# Side-chain replacements in a minibinder against a Sneathiella protein

The target is a nuclear transport factor 2 family protein from Sneathiella.

Target sequence: MENDQSKELIEGILGNIIEGKIEHVLPFLAEDVEVHICLGNQLYTDSFTATFMGHKGAMNFVTLHHHFLDLLKVIPTDFHQELNKVIVRGYLECRLTISGEKWISNWMQIWTFEGDQIRKIRMFSDFKQRATSKAPQTTRRLSSHISH

Starting binder: SVLFKIIIIARNFEAAKETAKRLVSTLLKVFNGGSPEPESVKIHADTDELTKYVAKLKNGRGIEVVIEKLPDGRARLEITFLDEDGAEIALNQ

Predicted complex (target, then binder):
Amino acid sequence: MENDQSKELIEGILGNIIEGKIEHVLPFLAEDVEVHICLGNQLYTDSFTATFMGHKGAMNFVTLHHHFLDLLKVIPTDFHQELNKVIVRGYLECRLTISGEKWISNWMQIWTFEGDQIRKIRMFSDFKQRATSKAPQTTRRLSSHISH
Amino acid sequence: SVLFKIIIIARNFEAAKETAKRLVSTLLKVFNGGSPEPESVKIHADTDELTKYVAKLKNGRGIEVVIEKLPDGRARLEITFLDEDGAEIALNQ
Repeated sequence: MENDQSKELIEGILGNIIEGKIEHVLPFLAEDVEVHICLGNQLYTDSFTATFMGHKGAMNFVTLHHHFLDLLKVIPTDFHQELNKVIVRGYLECRLTISGEKWISNWMQIWTFEGDQIRKIRMFSDFKQRATSKAPQTTRRLSSHISH
Repeated sequence: SVLFKIIIIARNFEAAKETAKRLVSTLLKVFNGGSPEPESVKIHADTDELTKYVAKLKNGRGIEVVIEKLPDGRARLEITFLDEDGAEIALNQ
């Protein structure tokens, strides 16, 4: 698969996930897809990981993320394909739902393909940088997914 | 079967228990028809070094919680969200 074709596919899937159009994403996901979230040390934990299994798991991921994060910006900046994997890097700005605090994080995702279907997505964010000013409440919901 | 799993390494056993309480509360609010209370709770272990229980949701799904004290004094919290079949197995272990 050409680098440009993989980039366009992933951008489309991310867009559909952000807009809550999971039904447009499922046909591209393997039946046994895994979505992995890996967060570094943030507040009170040394590490946080989560794994969502299958199509039902992917749907649960979309449903659950709104309860932890409000995504204000999700900006991909770099795509790199090696064999059956595509590495996507970027940054995000989010608001923690429980505290209203605004955070900025670099993120990385590793997309693993099996044939023409996505078998695994690994999402990494470290949430190391807190915005220093009080963050205004926002109701804009162009993006509704947890960066992972 | 397993729908999803969350694993957290916490600084100690009490921190892990507190985190589990907050996470389970959120999962119930999201997946138990808005109700913060499970249909039932089956306790499998409750010691100073191991906590294990299963909360059954109204729709038959389950939340399994395992907290283990690690040799270095930290704790490993594992939360497993289960479909109806997985919940039945976990409740009867």

All structures and binding effects described here are computed, not measured.

## Trial 1

The starting binder, our first parent, receives F4I and R74H. F4, in strand 1, rests against target F52, N60 and L64, while R74, in strand 5, forms a salt bridge with target D46.

The result is a large predicted loss. I4 no longer reaches L64, H74 only grazes target T45, and other contacts around strand 1 shift. Both the smaller side chain and the missing salt bridge may contribute.

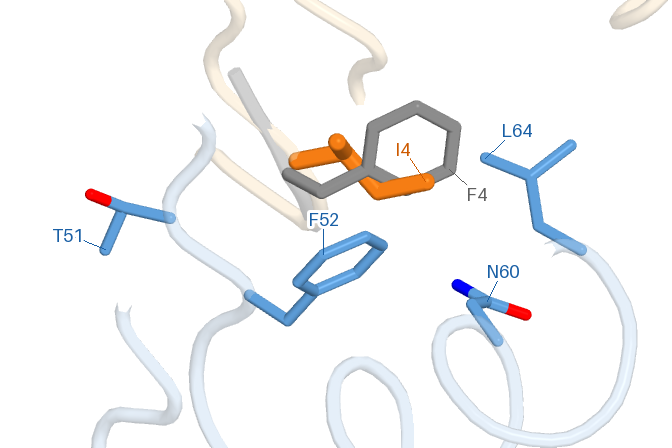
F4I near target F52, N60 and L64, with the old side chain gray, the new one orange and target residues blue. Each close-up shows one of several predicted models, with close polar atoms joined by dashes; the text goes by what most predictions agree on, which may be fewer bonds.

## Trial 2

T19W and V30F alter helix 1, and F81T alters strand 5. Only V30 has steady partners, target L64 and H67.

Together they bring a large predicted loss, although W19 now meets target T45 and F30 adds target T63. The contacts do not explain this; removing F81 might weaken the binder's own fold.

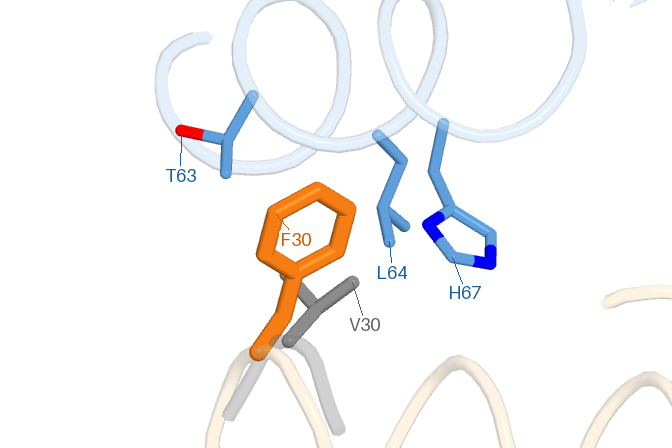
V30F beside target T63, L64 and H67.

## Trial 3

F4K in strand 1 joins L27N and F31Y in helix 1. All three original residues touch target L64, and both phenylalanines also meet target N60.

A large predicted loss follows, and the binder cannot be placed reliably. More polar side chains probably disrupt the hydrophobic cluster around L64.

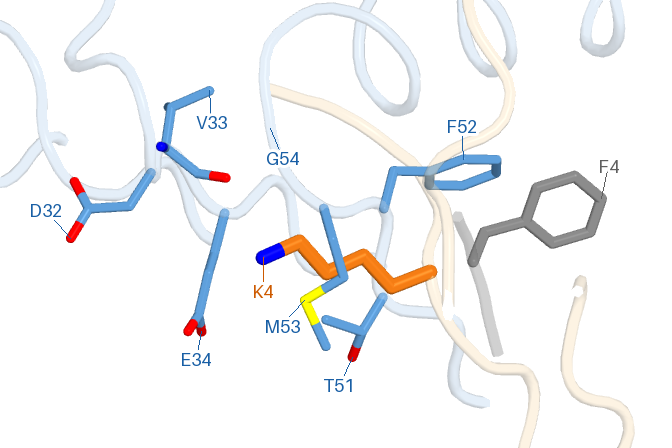
F4K, overlaid on the parent's pose, near target E34, F52 and M53.

## Trial 4

The replacements are I6R and L27M. I6, in strand 1, lies against target F48, and L27 against target L64.

The predicted loss is large, with no dependable bound arrangement. Charged arginine may suit the nonpolar F48 contact poorly, though its effect cannot be separated from methionine's.

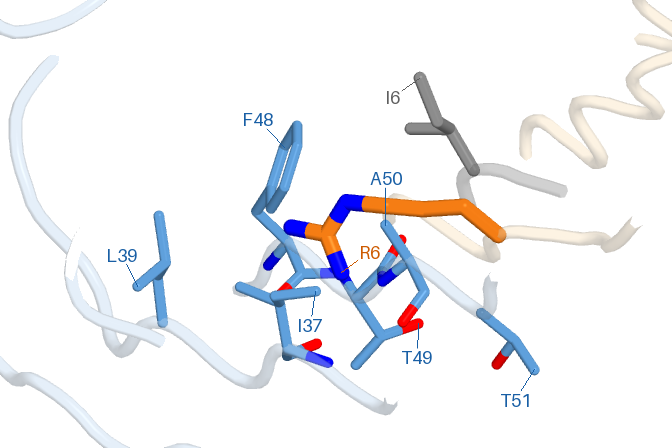
I6R, overlaid on the parent's pose, near target I37, L39 and F48.

## Trial 5

S25D in helix 1, S35D in a loop and H44F in strand 2 replace residues that lack steady target contacts.

Predicted binding is essentially unchanged, so the parent stays. The new residues also find no partners, which may explain the tolerance, although binder V30 slips off target L64.

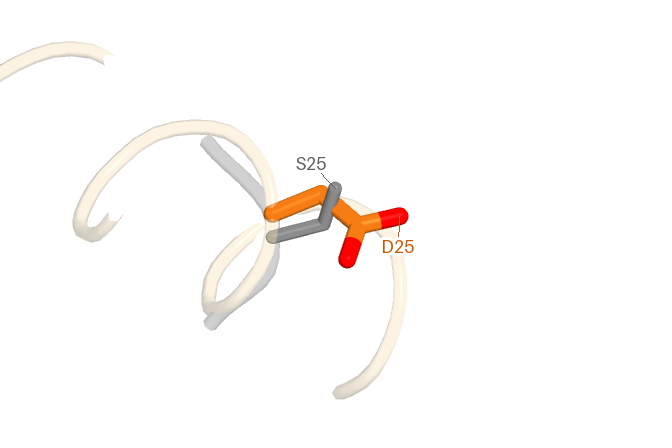
S25D, with no target residue close enough to draw.

## Trial 6

K5R and I7T in strand 1 accompany V41I in strand 2. K5 and I7 form backbone hydrogen bonds with target T51 and T49, respectively; V41 has no steady partner.

This combination yields a predicted gain and becomes the parent. R5 and T7 keep the backbone pairing, I41 stays off the target, and binder V30 loses target L64. No new contact accounts for the improvement.

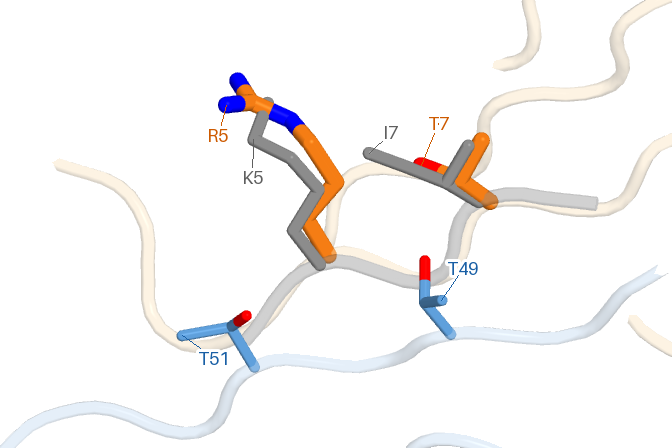
I7T and K5R opposite target T49 and T51.

## Trial 7

F4Y adds a hydroxyl to the ring touching target F52, N60 and L64, while R5K restores lysine opposite target T51.

The pair produces a large predicted loss. K5 keeps the backbone bond, but Y4 loses L64. The hydroxyl is the likelier cause, since burying a polar group without a partner is costly.

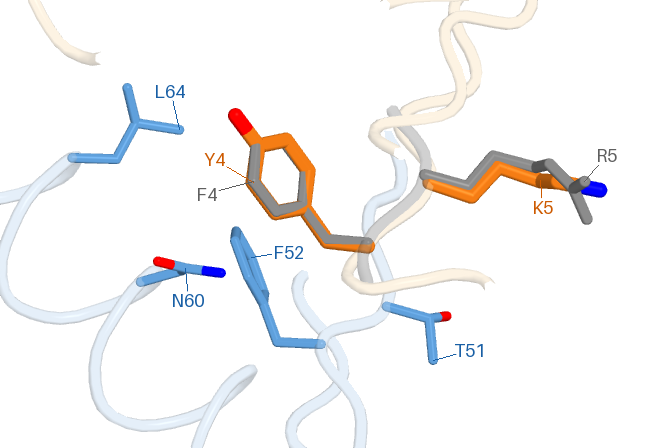
F4Y and R5K with target T51, F52, N60 and L64.

## Trial 8

L3M, F4R and F31V come together. L3, in strand 1, pairs with the backbone of target M53 and leans on target K56; F4 and F31 share target N60 and L64.

Here the predicted loss is large, and no trustworthy placement emerges. Removing two aromatic rings while adding a charge plausibly dismantles the hydrophobic contact.

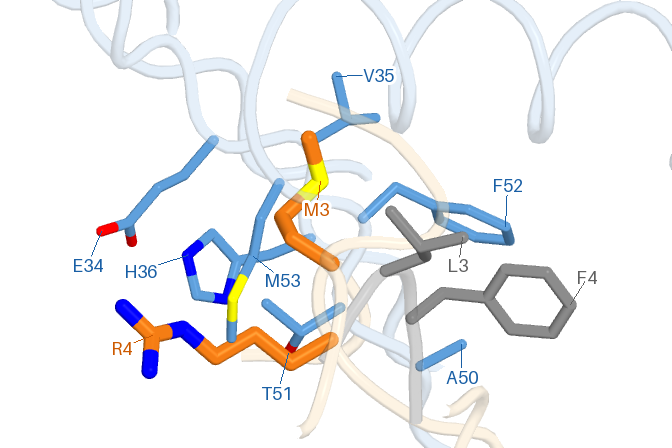
L3M and F4R, overlaid on the parent's pose, near target E34, F52 and M53.

## Trial 9

R22Q and L23W change neighbors in helix 1. R22 has no steady partner, and in this parent L23 only brushes target F68.

A predicted gain carries both replacements forward. W23 settles against target F48 and F68, while Q22 grazes target R140. The broad indole ring probably fills space between the two phenylalanines that leucine leaves open.

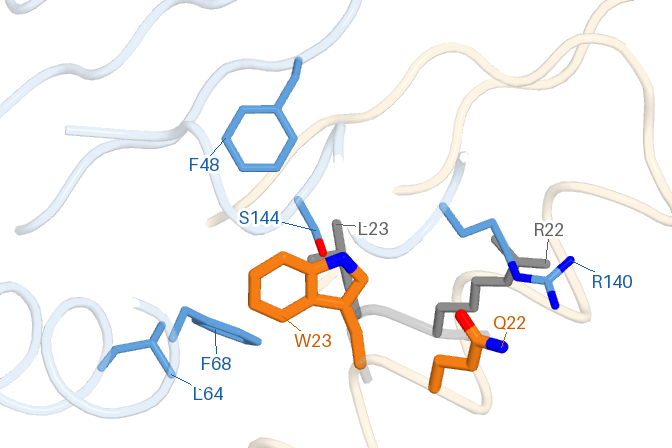
L23W and R22Q with target F48, F68 and R140.

## Trial 10

L27M is paired with F81L. L27 sits against target L64, whereas F81 makes only marginal contact with target N60.

The variant shows a large predicted loss. M27 scarcely reaches L64, L81 remains marginal, and binder F31 loses a contact with target T63. Either replacement could disturb how helix 1 is seated.

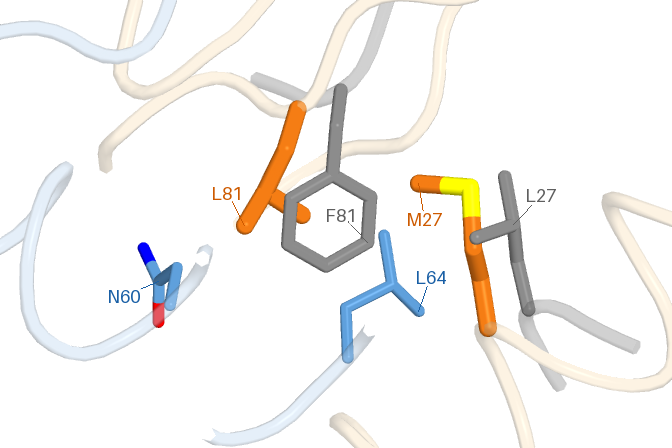
L27M and F81L near target N60 and L64.

## Trial 11

Strand 1 receives F4Y and T7L. F4 contacts target F52, N60 and L64, and T7 pairs with the backbone of target T49.

The outcome is a large predicted loss, leaving the binding geometry uncertain. Trial 7 shares F4Y, which strengthens the suspicion against the hydroxyl without isolating it.

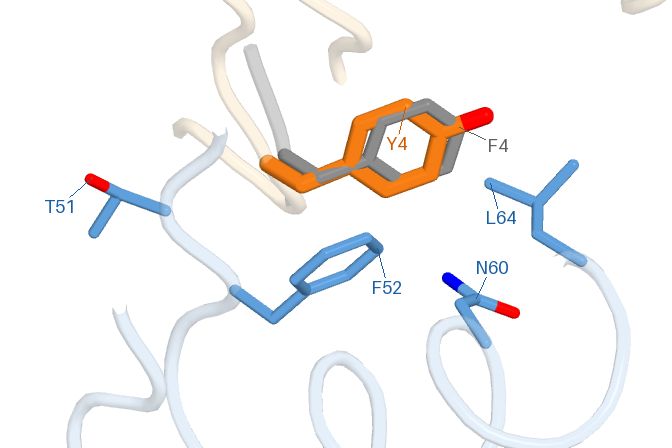
F4Y among target T51, F52, N60 and L64.

## Trial 12

W23L is combined with I89E in helix 2. W23 spans target F48 and F68, while I89 has no steady target contact.

This gives a predicted loss. Neither L23 nor E89 holds a target contact. The result supports tryptophan as the source of the gain in trial 9, although I89E may carry its own cost.

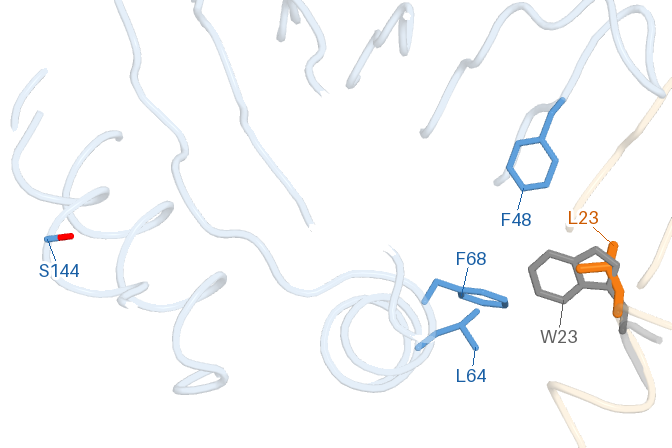
W23L near target F48, L64 and F68.

## Trial 13

R5K and T7I restore the starting residues at the positions paired with target T51 and T49.

Neither a gain nor a loss is predicted, and the parent keeps R5 and T7. Both backbone bonds persist, as expected of interactions that need no particular side chain. V41I may therefore have mattered in trial 6, but it is never tested alone.

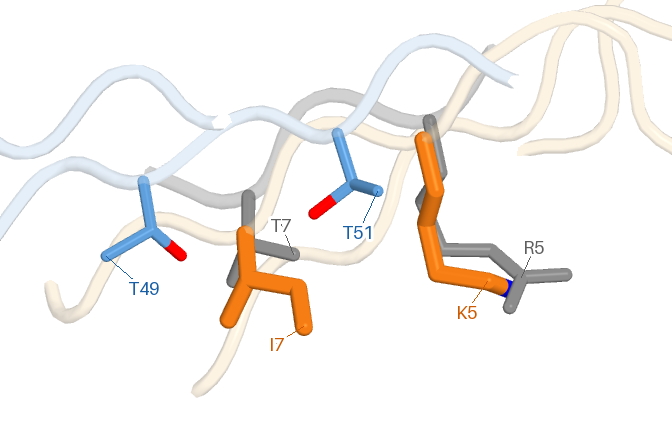
T7I and R5K opposite target T49 and T51.

## Trial 14

T19L in helix 1 and T51I in the binder's strand 3 replace two threonines without steady target partners.

Predicted binding holds about level, and the parent is retained. Neither new side chain engages the target, so the added hydrophobicity apparently goes unused. Binder K29 picks up target H67 without evident benefit.

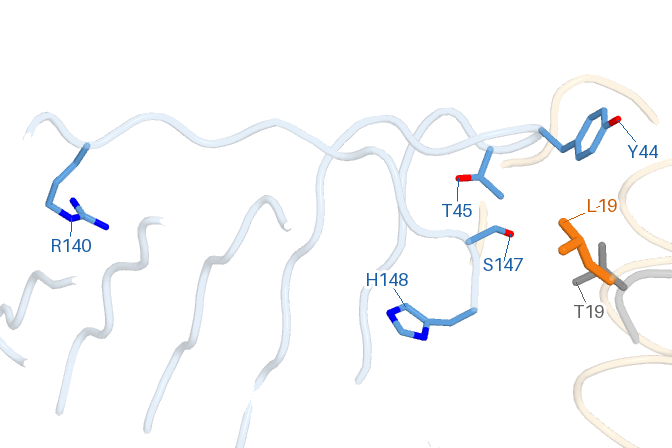
T19L near target Y44, T45 and R140.

## Trial 15

L3M and I8V in strand 1 accompany T26I in helix 1. L3 engages target M53 and K56, I8 touches target F48, and T26 touches target F68.

A large predicted loss results. V8 and I26 keep their partners, but M3 loses the M53 backbone bond and the K56 contact, merely skimming nearby residues. Binder F31 also leaves target T63. Loosening at this end of strand 1 seems the likeliest cause.

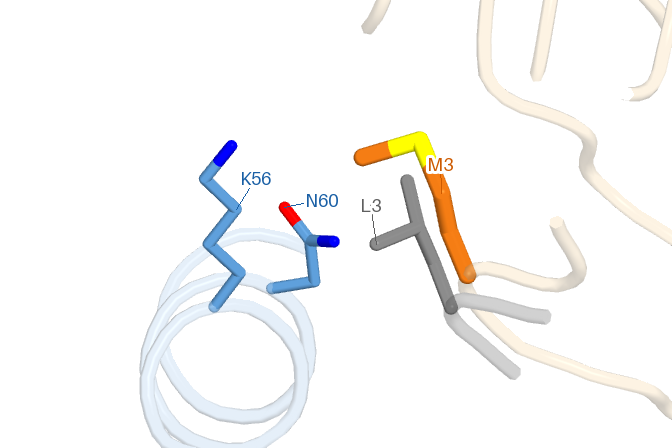
L3M beside target K56 and N60.

## Trial 16

L3W and F4I replace adjacent strand residues. L3 meets target M53 and K56, and F4 meets target F52, N60 and L64.

They incur a large predicted loss. W3 preserves leucine's contacts, but I4 misses L64, as in trial 1, and binder F31 loses target T63. Isoleucine appears too short to stand in for the ring.

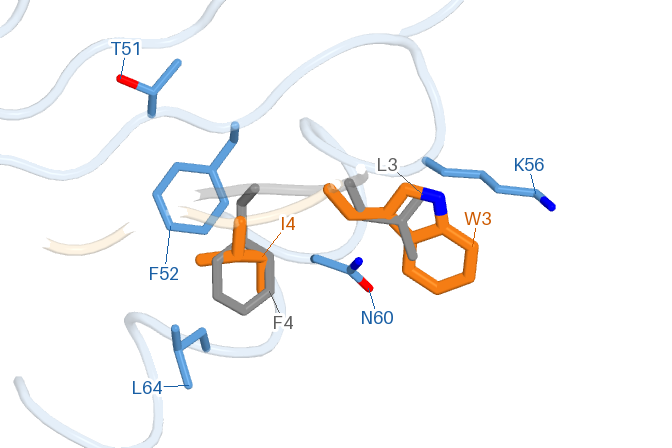
L3W and F4I with target F52, K56, N60 and L64.

## Trial 17

R61E in strand 4 and L82H in strand 5 change residues with no steady target contact.

With a predicted gain, this variant becomes the parent. E61 forms a salt bridge with target K56, while H82 finds no partner. Swapping a positive charge for a negative one near that lysine is the probable reason, though H82 may also contribute.

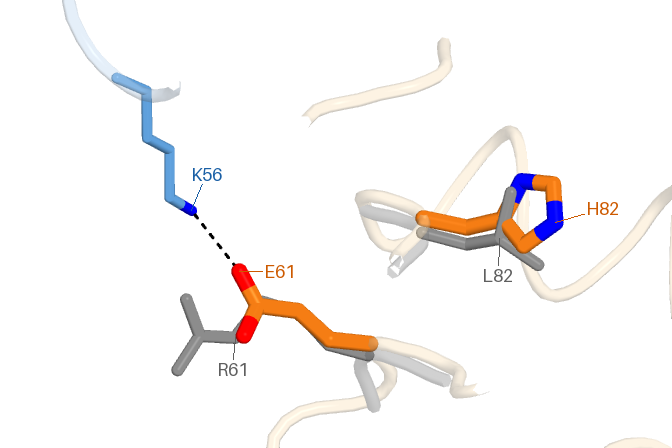
R61E and L82H with target K56.

## Trial 18

I8E and I9K in strand 1 join F81L. I8 touches target F48, I9 rests on target S47 and pairs with its backbone, and F81 brushes target N60.

The trio brings a predicted loss. E8 still meets F48 and L81 still brushes N60, but K9 trades its S47 interactions for contact with target D46, and binder F31 loses target T63. Frayed strand pairing, a charge against F48 or the smaller residue 81 could each be responsible.

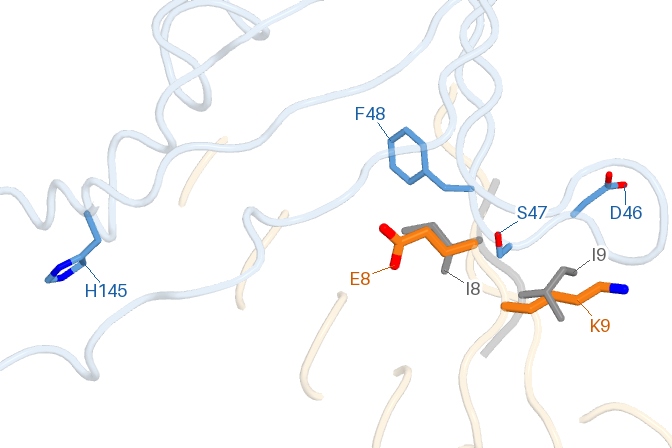
I8E and I9K near target D46, S47 and F48.

## The final design and what the target wants

The best design comes from trial 17. It carries K5R, I7T, R22Q, L23W, V41I, R61E and L82H, giving a large predicted gain over the start and a confidently modelled interface.

Final binder: SVLFRITIIARNFEAAKETAKQWVSTLLKVFNGGSPEPESIKIHADTDELTKYVAKLKNGEGIEVVIEKLPDGRARLEITFHDEDGAEIALNQ

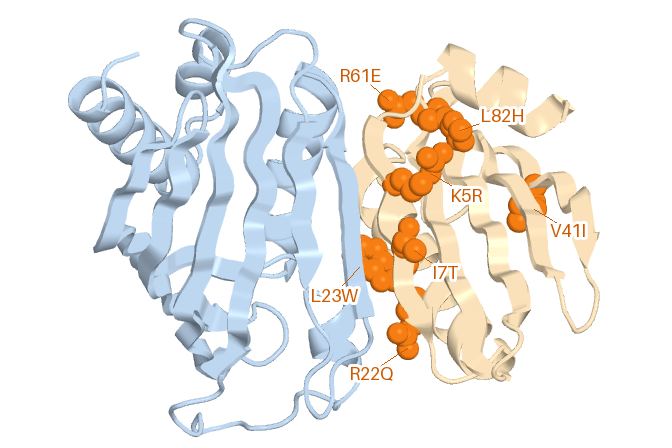
The final complex, with the target pale blue, the binder pale orange and changed side chains as orange spheres.

The predictions favor a binder strand whose positions 3, 5, 7 and 9 pair with the backbone of target M53, T51, T49 and S47. Binder positions 5 and 7 allow some variation, while the best design retains L3 against target K56, I6 and I8 against target F48, and I9 against target S47.

They also favor a hydrophobic cluster of binder F4, L27 and F31 around target L64, a large aromatic at binder position 23 reaching target F48, F68 and H145, and an acidic residue at binder position 61 facing target K56.

Because replacements always come in groups, individual preferences remain inferences. Still, the predictions argue against replacing binder F4, even with tyrosine, putting methionine at 3 or 27, shrinking F81, or introducing charge into the hydrophobic contacts at 4, 6 and 8.